Antibody Fv variants against chorismate mutase

The target, chorismate mutase from the Nitrospinae/Tectomicrobia group: MTDGLAALRRRIEECDAEIVRWVNARLKVCQEVGRVKNERGMAVRAPEREREVIAKALRLSQGPCSPEVLEKLFRLLIDAAIALEEGEQPPRRGKRA

The starting antibody Fv: VH: QVQLVQSGAEVKKPGSSVKVSCKASGGTIINYPVSWVRQAPGQGLEYLGWIYPKLDVPKYNEKFKGRVTITADKSTSTAYMELSSLRSEDTAVYYCARDQIINGPVGNAMGYWGQGTMVTVSS VL: DVVMTQSPLSLPVTLGQPASISCRSSQSVDAFFGLNNFYWFQQRPGQSPRRLIYKISNRDSGVPDRFSGSGSGTDFTLKISRVEAEDVGVYYCMQRTADIETFGQGTKLEIK

Predicted complex (target, then binder):
């Protein structure tokens, strides 16, 4: 008896594991970028560079992911990276609830 | 059906600039990479660069050392390529090309081509 | 920069005979997560280029089935099973990279 759905679900789970691995790998690199930006007095936000990252991803995609979904995904990754890069900056005094 | 219509042929003197336009009809360029390619007489295809109009992000072949500028006007669905400090070896047909959707969203390089624009640089 | 090397550069063929064009890339096409960013273009005399094969082996709409593409890694081949008069022109391979596209030098196909 062959359960084709279970086999497909296992292939999806393999993809999910790779997504998690590479997202965290990317974020680790972003922590290092944040330390370099801090050392050089650079701003964390780089809007032109952020757009460049998205444009390159959209151009490389072979589908079936839509450009709209891929753009949103990369926006989330960029925002997560910015948060980590900001954590590598000196704490701001007096910023309390 | 998408058609890319380019501006007409130009004759230019060395040291001047040229700006070639590429306008989509029957579709849009806004959500697709648009490439620029040139071909000198009797020669092969040479890639100049591309732009993603929605994000206003151009990328260039480094061989042109900042002489090429690629832009787009989203309101008119028109891409532009400007080449400055023209030399006789810049004499070529300049093409624009847009990515094409095949069996899904976006995916495939340079599926639609413009008719080409002859640029002649002579003293 | 990626370098695409085609052979032969000139290909005289008798009508009805097969033709084969090779393209070698200095960088593996699938080196980045198996992306198949390899294409073939045809340029007939006096015309704009037209995409012939996308993603290594897929024929574009309207391309006769006598054309086939194959290959992997760094080595790719375009074959025409039986050359017809309308096949005269220059054939280019192309690889899309993260930054720009790169064309081969072209192969001029002529009828003997």
């Amino acid at each position: 008896m062959t359960d084709g759905l279970a086999a497909l679900r296992r292939r999806i789970e393999e993809c999910d594991a790779e997504i998690v691995r590479w997202v965290n790998a990317r974020l680790k690199v972003c922590q290092e970028v944040g330390r370099v930006k801090n050392e050089r007095g650079m701003a964390v936000r780089a809007p032109e560079r952020e757009r460049e990252v998205i444009a390159k991803a959209l151009r490389l995609s072979q589908g079936p992911c839509s450009p709209e979904v891929l753009e949103k995904l990369f926006r989330l990754l960029i925002d997560a990276a910015i948060a980590l890069e900001e954590g590598e900056q000196p704490p701001r005094r007096g910023k309390r609830a | 059906q998408v058609q890319l219509v380019q501006s007409g042929a130009e004759v230019k003197k060395p040291g001047s600039s040229v700006k070639v336009s590429c306008k989509a009809s029957g579709g849009t360029i806004i959500n697709y990479p648009v490439s620029w390619v040139r071909q000198a007489p009797g020669q092969g295809l040479e890639y100049l660069g591309w732009i993603y109009p929605k994000l206003d992000v151009p990328k260039y072949n480094e061989k042109f050392k900042g002489r090429v500028t690629i832009t787009a006007d989203k309101s008119t669905s028109t891409a532009y390529m400007e080449l400055s400090s023209l030399r006789s070896e810049d004499t070529a047909v300049y093409y624009c090309a847009r990515d094409q959707i095949i069996n899904g969203p976006v995916g495939n390089a340079m599926g639609y081509w413009g008719q080409g624009t002859m640029v002649t640089v002579s003293s | 920069d990626v370098v695409m090397t085609q052979s032969p550069l000139s290909l005289p063929v008798t009508l009805g005979q097969p033709a084969s064009i090779s393209c070698r890339s200095s960088q593996s096409v699938d080196a980045f997560f198996g992306l198949n960013n390899f294409y073939w273009f045809q340029q007939r005399p006096g015309q704009s280029p037209r995409r012939l094969i996308y993603k290594i082996s897929n024929r574009d709409s309207g391309v006769p089935d006598r054309f086939s593409g194959s290959g992997s890694g760094t080595d790719f081949t375009l074959k025409i099973s039986r050359v017809e008069a309308e096949d005269v022109g220059v054939y280019y391979c192309m690889q899309r990279t993260a930054d720009i596209e790169t064309f081969g030098q072209g192969t001029k196909l002529e009828i003997k």

The site centres on a helical stretch of the target from R51 to L60, the loop that follows it, and P67 and E71 in the next helix. In the starting design, CDR-H2 lies against the target's nonpolar I54, A55 and L58, CDR-L3 gathers around R59, CDR-L1 and CDR-L2 meet Q62, and CDR-H3 covers P64 to P67.

Binder residues are marked VH or VL, and unmarked residues belong to the target. Numbering is sequential along each chain and follows no antibody scheme. All structures and effects on binding are computed rather than measured, so they may be mistaken.

Q: What does VH L55F do to the starting design's interaction with the target?

A: It is predicted to tighten the interaction greatly. In CDR-H2, VH L55 touches only I54 and A55. Phenylalanine keeps those contacts, reaches L58 and E71, and forms a hydrogen bond from its backbone to R51. The larger, flat ring probably covers this nonpolar patch more fully than leucine can. This design becomes the running best.

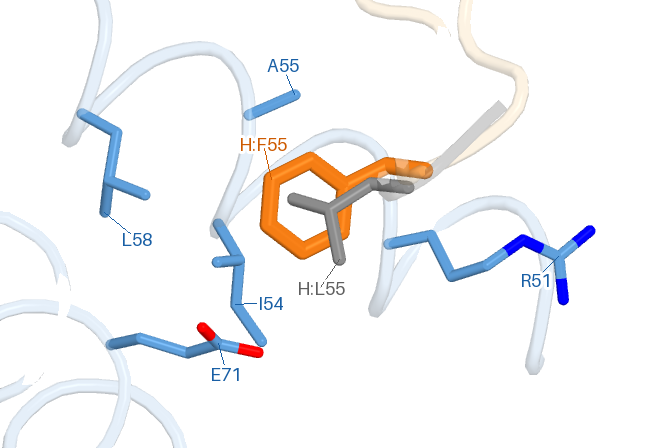
VH L55F beside R51, I54, A55, L58 and E71, with the old side chain in gray, the new one in orange and target residues in blue. In every panel, a dashed line is a polar contact in that particular model; only those that persist from model to model count as bonds in the text.

Q: After VH W50L + VH Y52R, does the binder bind more or less avidly?

A: Much less avidly, the prediction suggests. In the running best, these CDR-H2 aromatics rest on the helix, VH W50 against A55, K56 and R59, and VH Y52 against A55 and L58. The variant cannot be placed reliably, so its contacts are unknown. Losing both broad rings is a plausible cause, but their shares cannot be separated. Neither mutation is kept.

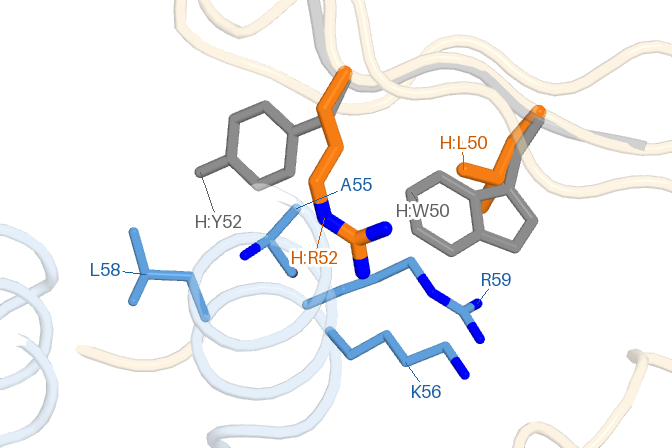
VH W50L + VH Y52R laid onto the earlier design's pose, near A55, K56, L58 and R59.

Q: Does VL N37L leave the binder binding better or worse than the running best?

A: Neither; predicted binding is about equal. VL N37 in CDR-L1 only grazes Q62 in the running best, whereas leucine lies against both L60 and Q62. Meanwhile, CDR-H3 loses contacts from VH P105 to P67 and from VH V106 to G63, which may offset the gain. The running best stands.

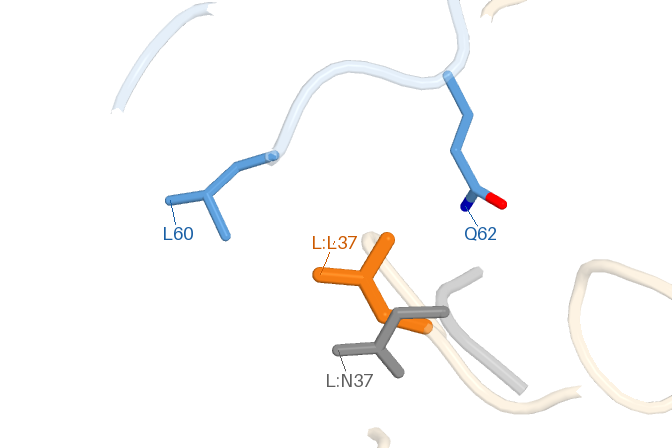
VL N37L with target residues L60 and Q62.

Q: Does VH P105S weaken the interaction?

A: No, the modelled interaction is essentially unaffected. VH P105 in CDR-H3 sits against S66 and P67. Serine instead hydrogen-bonds to the backbone of Q62 and G63, while neighbouring VH V106 loses touch with those two residues. This looks like an even trade of packing for polar contacts, and it is not carried forward.

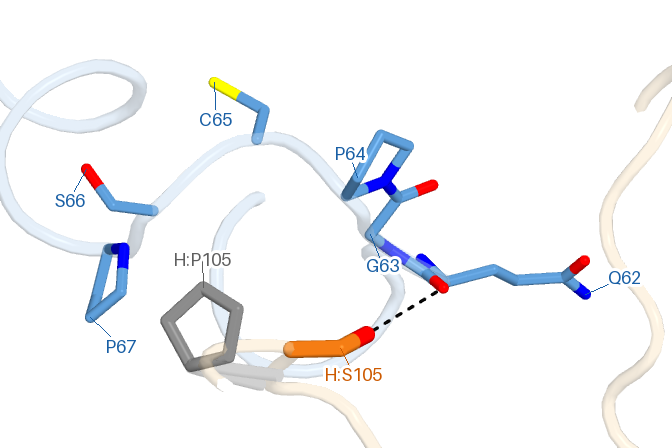
VH P105S beside the target stretch from Q62 to P67.

Q: What does VH F55L + VH K59L do to the interaction?

A: It is predicted to loosen it greatly. These CDR-H2 mutations remove the ring covering I54, A55 and L58, along with a lysine that forms a salt bridge with E52 but lies near the like-charged K56. No dependable pose emerges. The first design already shows that leucine is the poorer choice at VH 55, so the effect of VH K59L itself remains unclear. The pair is dropped.

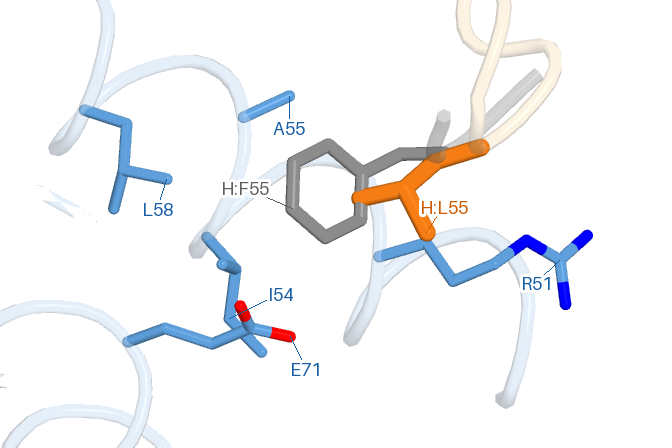
VH F55L laid onto the earlier design's pose, with R51, I54, A55, L58 and E71.

Q: After VH V57K, is binding more or less avid?

A: Far less avid, by prediction. VH V57 in CDR-H2 nestles against R51, E52 and A55, and the lysine variant has no trustworthy placement. Although lysine could in principle pair with E52, a long, charged side chain probably fits poorly in a snug space beside the positive R51. Valine stays.

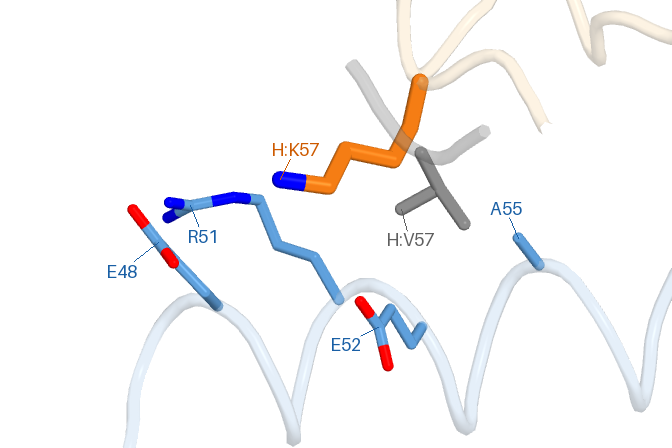
VH V57K among target residues E48, R51, E52 and A55.

Q: Does VH K59P + VL A98G bind better or worse than the running best?

A: Much worse, as computed. In the running best, VH K59 pairs with E52 and touches K56, while the backbone of VL A98 in CDR-L3 hydrogen-bonds to R59. The variant's position is too uncertain to read contacts from. Proline removes the charge and constrains the backbone, and glycine adds flexibility, so either could unsettle its loop. Both are discarded.

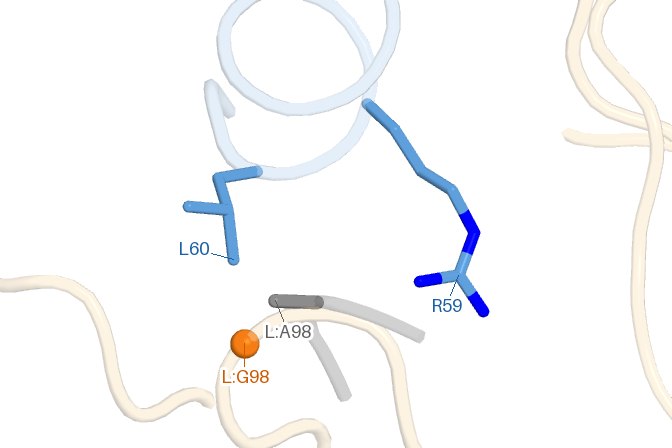
VL A98G next to target residues R59 and L60.

Q: Does VL L35I + VL D99E weaken the interaction?

A: No, it is expected to stay much the same. In CDR-L3, VL E99 keeps the salt bridge that aspartate makes with K56, though a backbone hydrogen bond to R59 goes. In CDR-L1, VL I35 only brushes L60, on which the leucine rests, but VL F33 takes up contact there. Preserving charge and nonpolar character seems to be enough. The running best is unchanged.

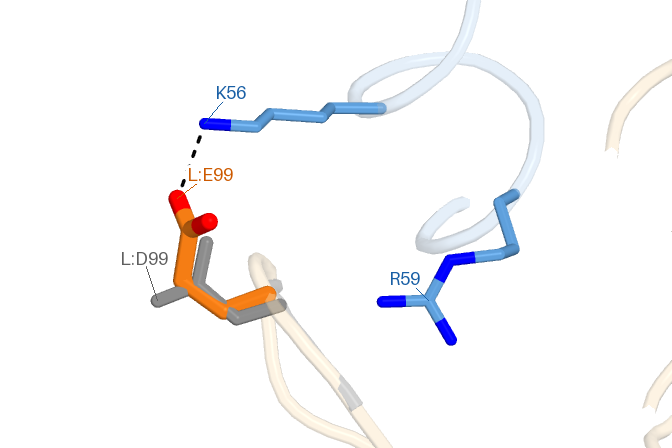
VL D99E with target residues K56 and R59.

Q: What does VH V106Y do to the interaction?

A: Nothing notable; the predicted interaction holds. VH V106 in CDR-H3 touches Q62, G63 and P67. Tyrosine also reaches L58, S61 and C65 and hydrogen-bonds to the backbone of C65 and S66. However, VH W50 loses A55, VH P105 loses S66, and VL K55 loses its hydrogen bond to the Q62 backbone. The bulky ring may gain its contacts at the expense of others, and it is not adopted.

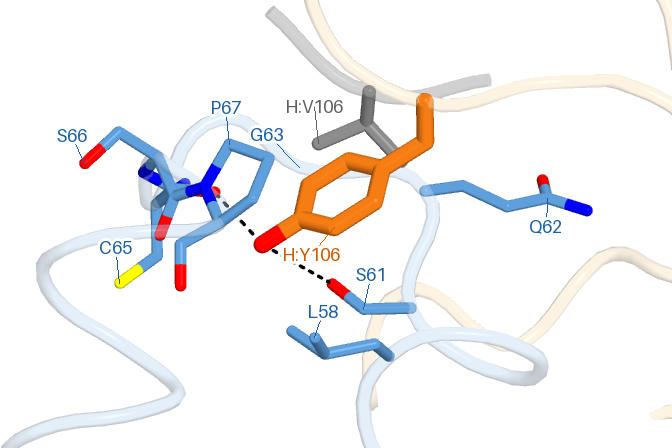
VH V106Y with L58, S61, Q62, G63, C65, S66 and P67.

Q: After VH F55L + VL L35K, does the binder bind more or less avidly?

A: Much less avidly, according to the prediction. Leucine at VH 55 again touches only I54 and A55, giving up L58, E71 and the hydrogen bond to R51. VL K35 exchanges leucine's contact with L60 for a backbone hydrogen bond to Q62. Judging by the first design, losing the phenylalanine could account for the drop, though the lysine is not tested alone. Neither mutation is retained.

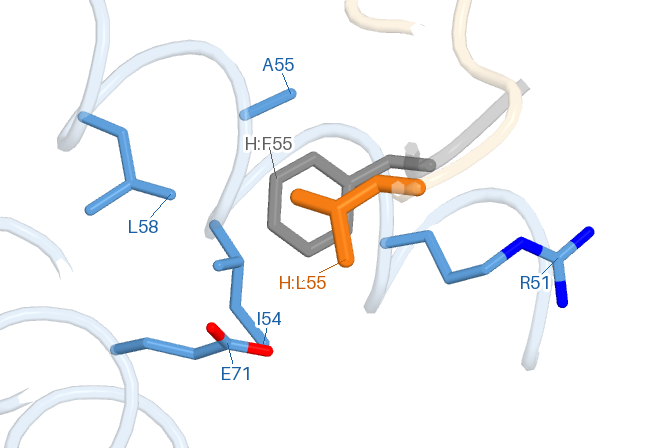
VH F55L facing R51, I54, A55, L58 and E71.

Q: Does VL E101D leave binding better or worse than in the running best?

A: Better, as modelled. Both acids at this CDR-L3 position form a salt bridge with R59, and the backbone hydrogen bonds from VL A98 and VL D99 to R59 are lost. The shorter aspartate may hold the arginine in a more favorable position, but the contacts do not explain the gain. This design becomes the running best, carrying VH L55F + VL E101D.

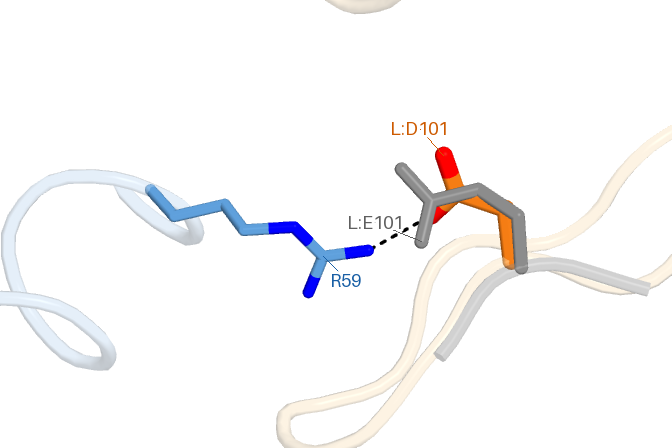
VL E101D beside target residue R59.

Q: Does VH P33D + VL Y39D weaken the interaction?

A: Yes, it is predicted to weaken it severely. In CDR-H1, VH D33 turns proline's packing against R59 into a salt bridge. In CDR-L1, VL D39 loses tyrosine's hydrogen bond to Q62 and finds no stable replacement. VH F55 also loses L58 and its hydrogen bond to R51. Another acid near R59 may be costly to bury, or the tyrosine may be needed; this design cannot distinguish the two. It is set aside.

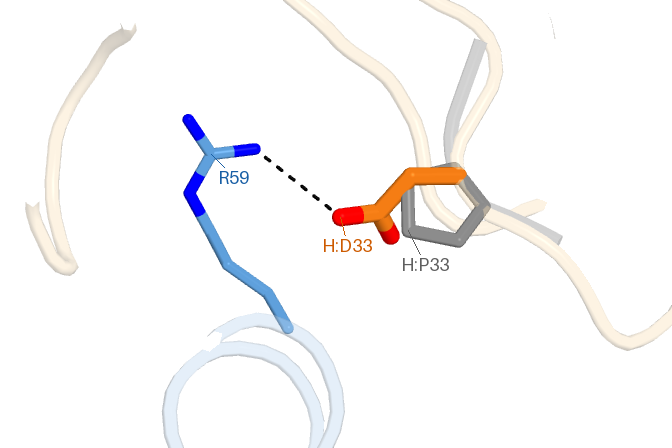
VH P33D beside target residue R59.

Q: What does VL G34D do to the interaction?

A: Very little; computed binding holds. Neither glycine nor aspartate at this CDR-L1 position makes lasting contact with the target, which probably explains why the charge is tolerated. Elsewhere, VH K59 gains packing with E52 and VL K55 loses its hydrogen bond to the Q62 backbone. The running best keeps its glycine.

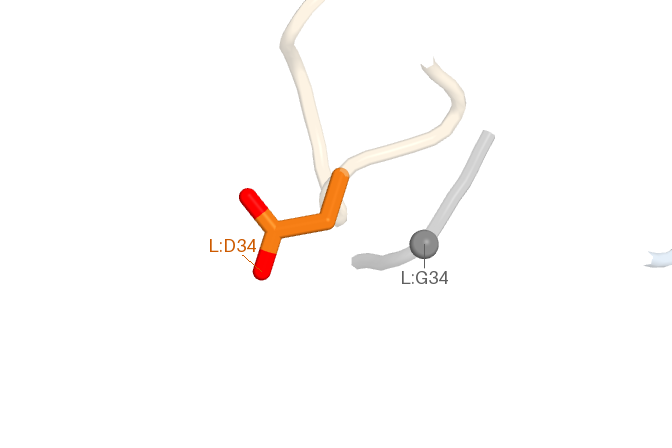
VL G34D, with no target residue near enough to be drawn.

Q: After VH W50M, is binding more or less avid?

A: It is expected to be far less avid. VH W50 spans A55, K56 and R59, and with methionine the binder settles into no reliable pose. Both designs that replace this tryptophan with a smaller nonpolar residue fare badly, and here the replacement comes alone. The helix seems to need the broad, rigid ring, so tryptophan stays.

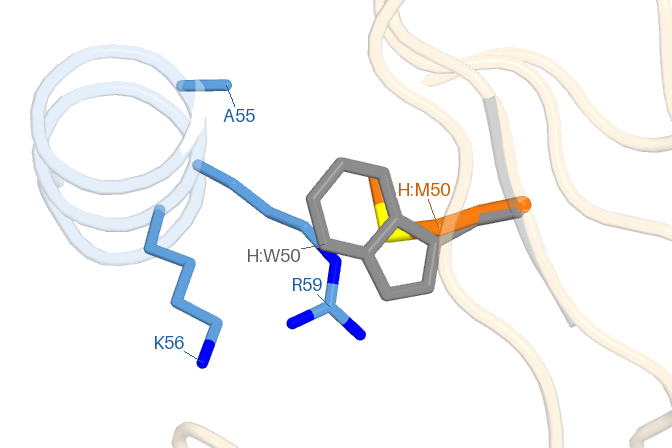
VH W50M laid onto the earlier design's pose, with A55, K56 and R59.

Q: Does VH I102S + VL N37L bind better or worse than the running best?

A: Better, in the prediction. VH I102 in CDR-H3 has no persistent target contact, whereas serine touches Q62 and hydrogen-bonds to its backbone. VL L37 trades asparagine's hydrogen bond to Q62 for packing against L60 and Q62. VH N108 gains a hydrogen bond to the R59 backbone and VL Y39 closes against Q62, while VL K55 loses its bond to the Q62 backbone. Since VL N37L alone is neutral in an earlier background, the gain probably comes from the serine or from the combination. Both mutations enter the running best.

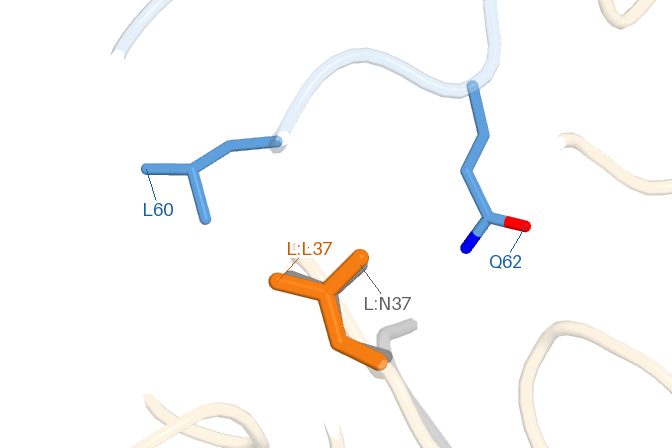
VL N37L alongside target residues L60 and Q62.

Q: Does VH K54Y weaken the interaction?

A: Yes, the modelled interaction weakens sharply. VH K54 in CDR-H2 forms a salt bridge with E71, which the uncharged tyrosine hardly reaches. VH S102 also loses its contacts with Q62, and VL Y39 its packing there. The charge pair probably anchors this edge of the interface, and the lysine is kept.

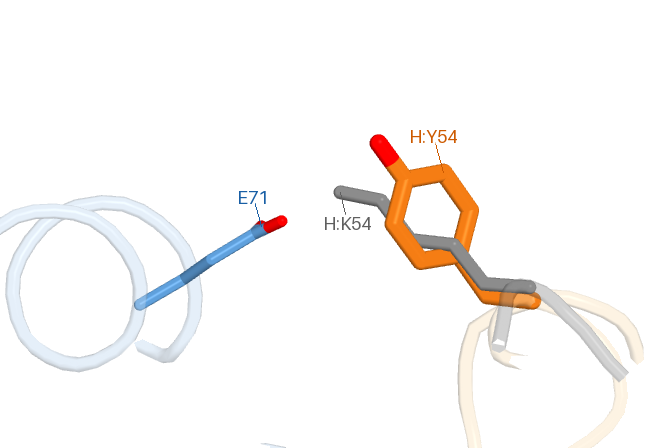
VH K54Y beside target residue E71.

The best design overall carries VH L55F + VH I102S + VL N37L + VL E101D. It is predicted to bind far better than the start, and its interface is modelled with confidence.

Its sequence: VH: QVQLVQSGAEVKKPGSSVKVSCKASGGTIINYPVSWVRQAPGQGLEYLGWIYPKFDVPKYNEKFKGRVTITADKSTSTAYMELSSLRSEDTAVYYCARDQISNGPVGNAMGYWGQGTMVTVSS VL: DVVMTQSPLSLPVTLGQPASISCRSSQSVDAFFGLNLFYWFQQRPGQSPRRLIYKISNRDSGVPDRFSGSGSGTDFTLKISRVEAEDVGVYYCMQRTADIDTFGQGTKLEIK

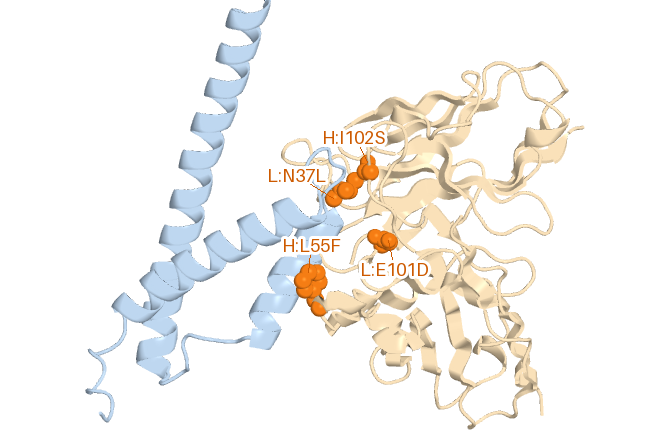
The whole final complex, with the target in pale blue, the binder in pale orange and side chains that differ from the start as orange spheres.

Against this target, the predictions favor an aromatic CDR-H2 face on the helix from I54 to R59, with tryptophan at VH 50 and phenylalanine at VH 55. VH Y52 belongs to that face, though it is not tested alone. They also favor a compact valine at VH 57 and a lysine at VH 54 opposite E71. VH K59 pairs with E52, but its importance is less certain.

In CDR-L3, the favored designs set acids against the target's basic residues: aspartate or glutamate at VL 99 for K56, and preferably aspartate at VL 101 for R59. Around L60 and Q62, the predictions favor a small, polar serine at VH 102 together with leucine at VL 37. VH 105, VH 106 and VL 34 tolerate the replacements tried, without predicted gain.

The predictions argue against replacing the CDR-H2 rings with smaller side chains, putting lysine at VH 57, exchanging VH K54 for tyrosine, combining VH K59P with VL A98G, or placing aspartates at both VH 33 and VL 39. Extra contacts, even a new salt bridge, need not improve predicted binding when established ones are lost.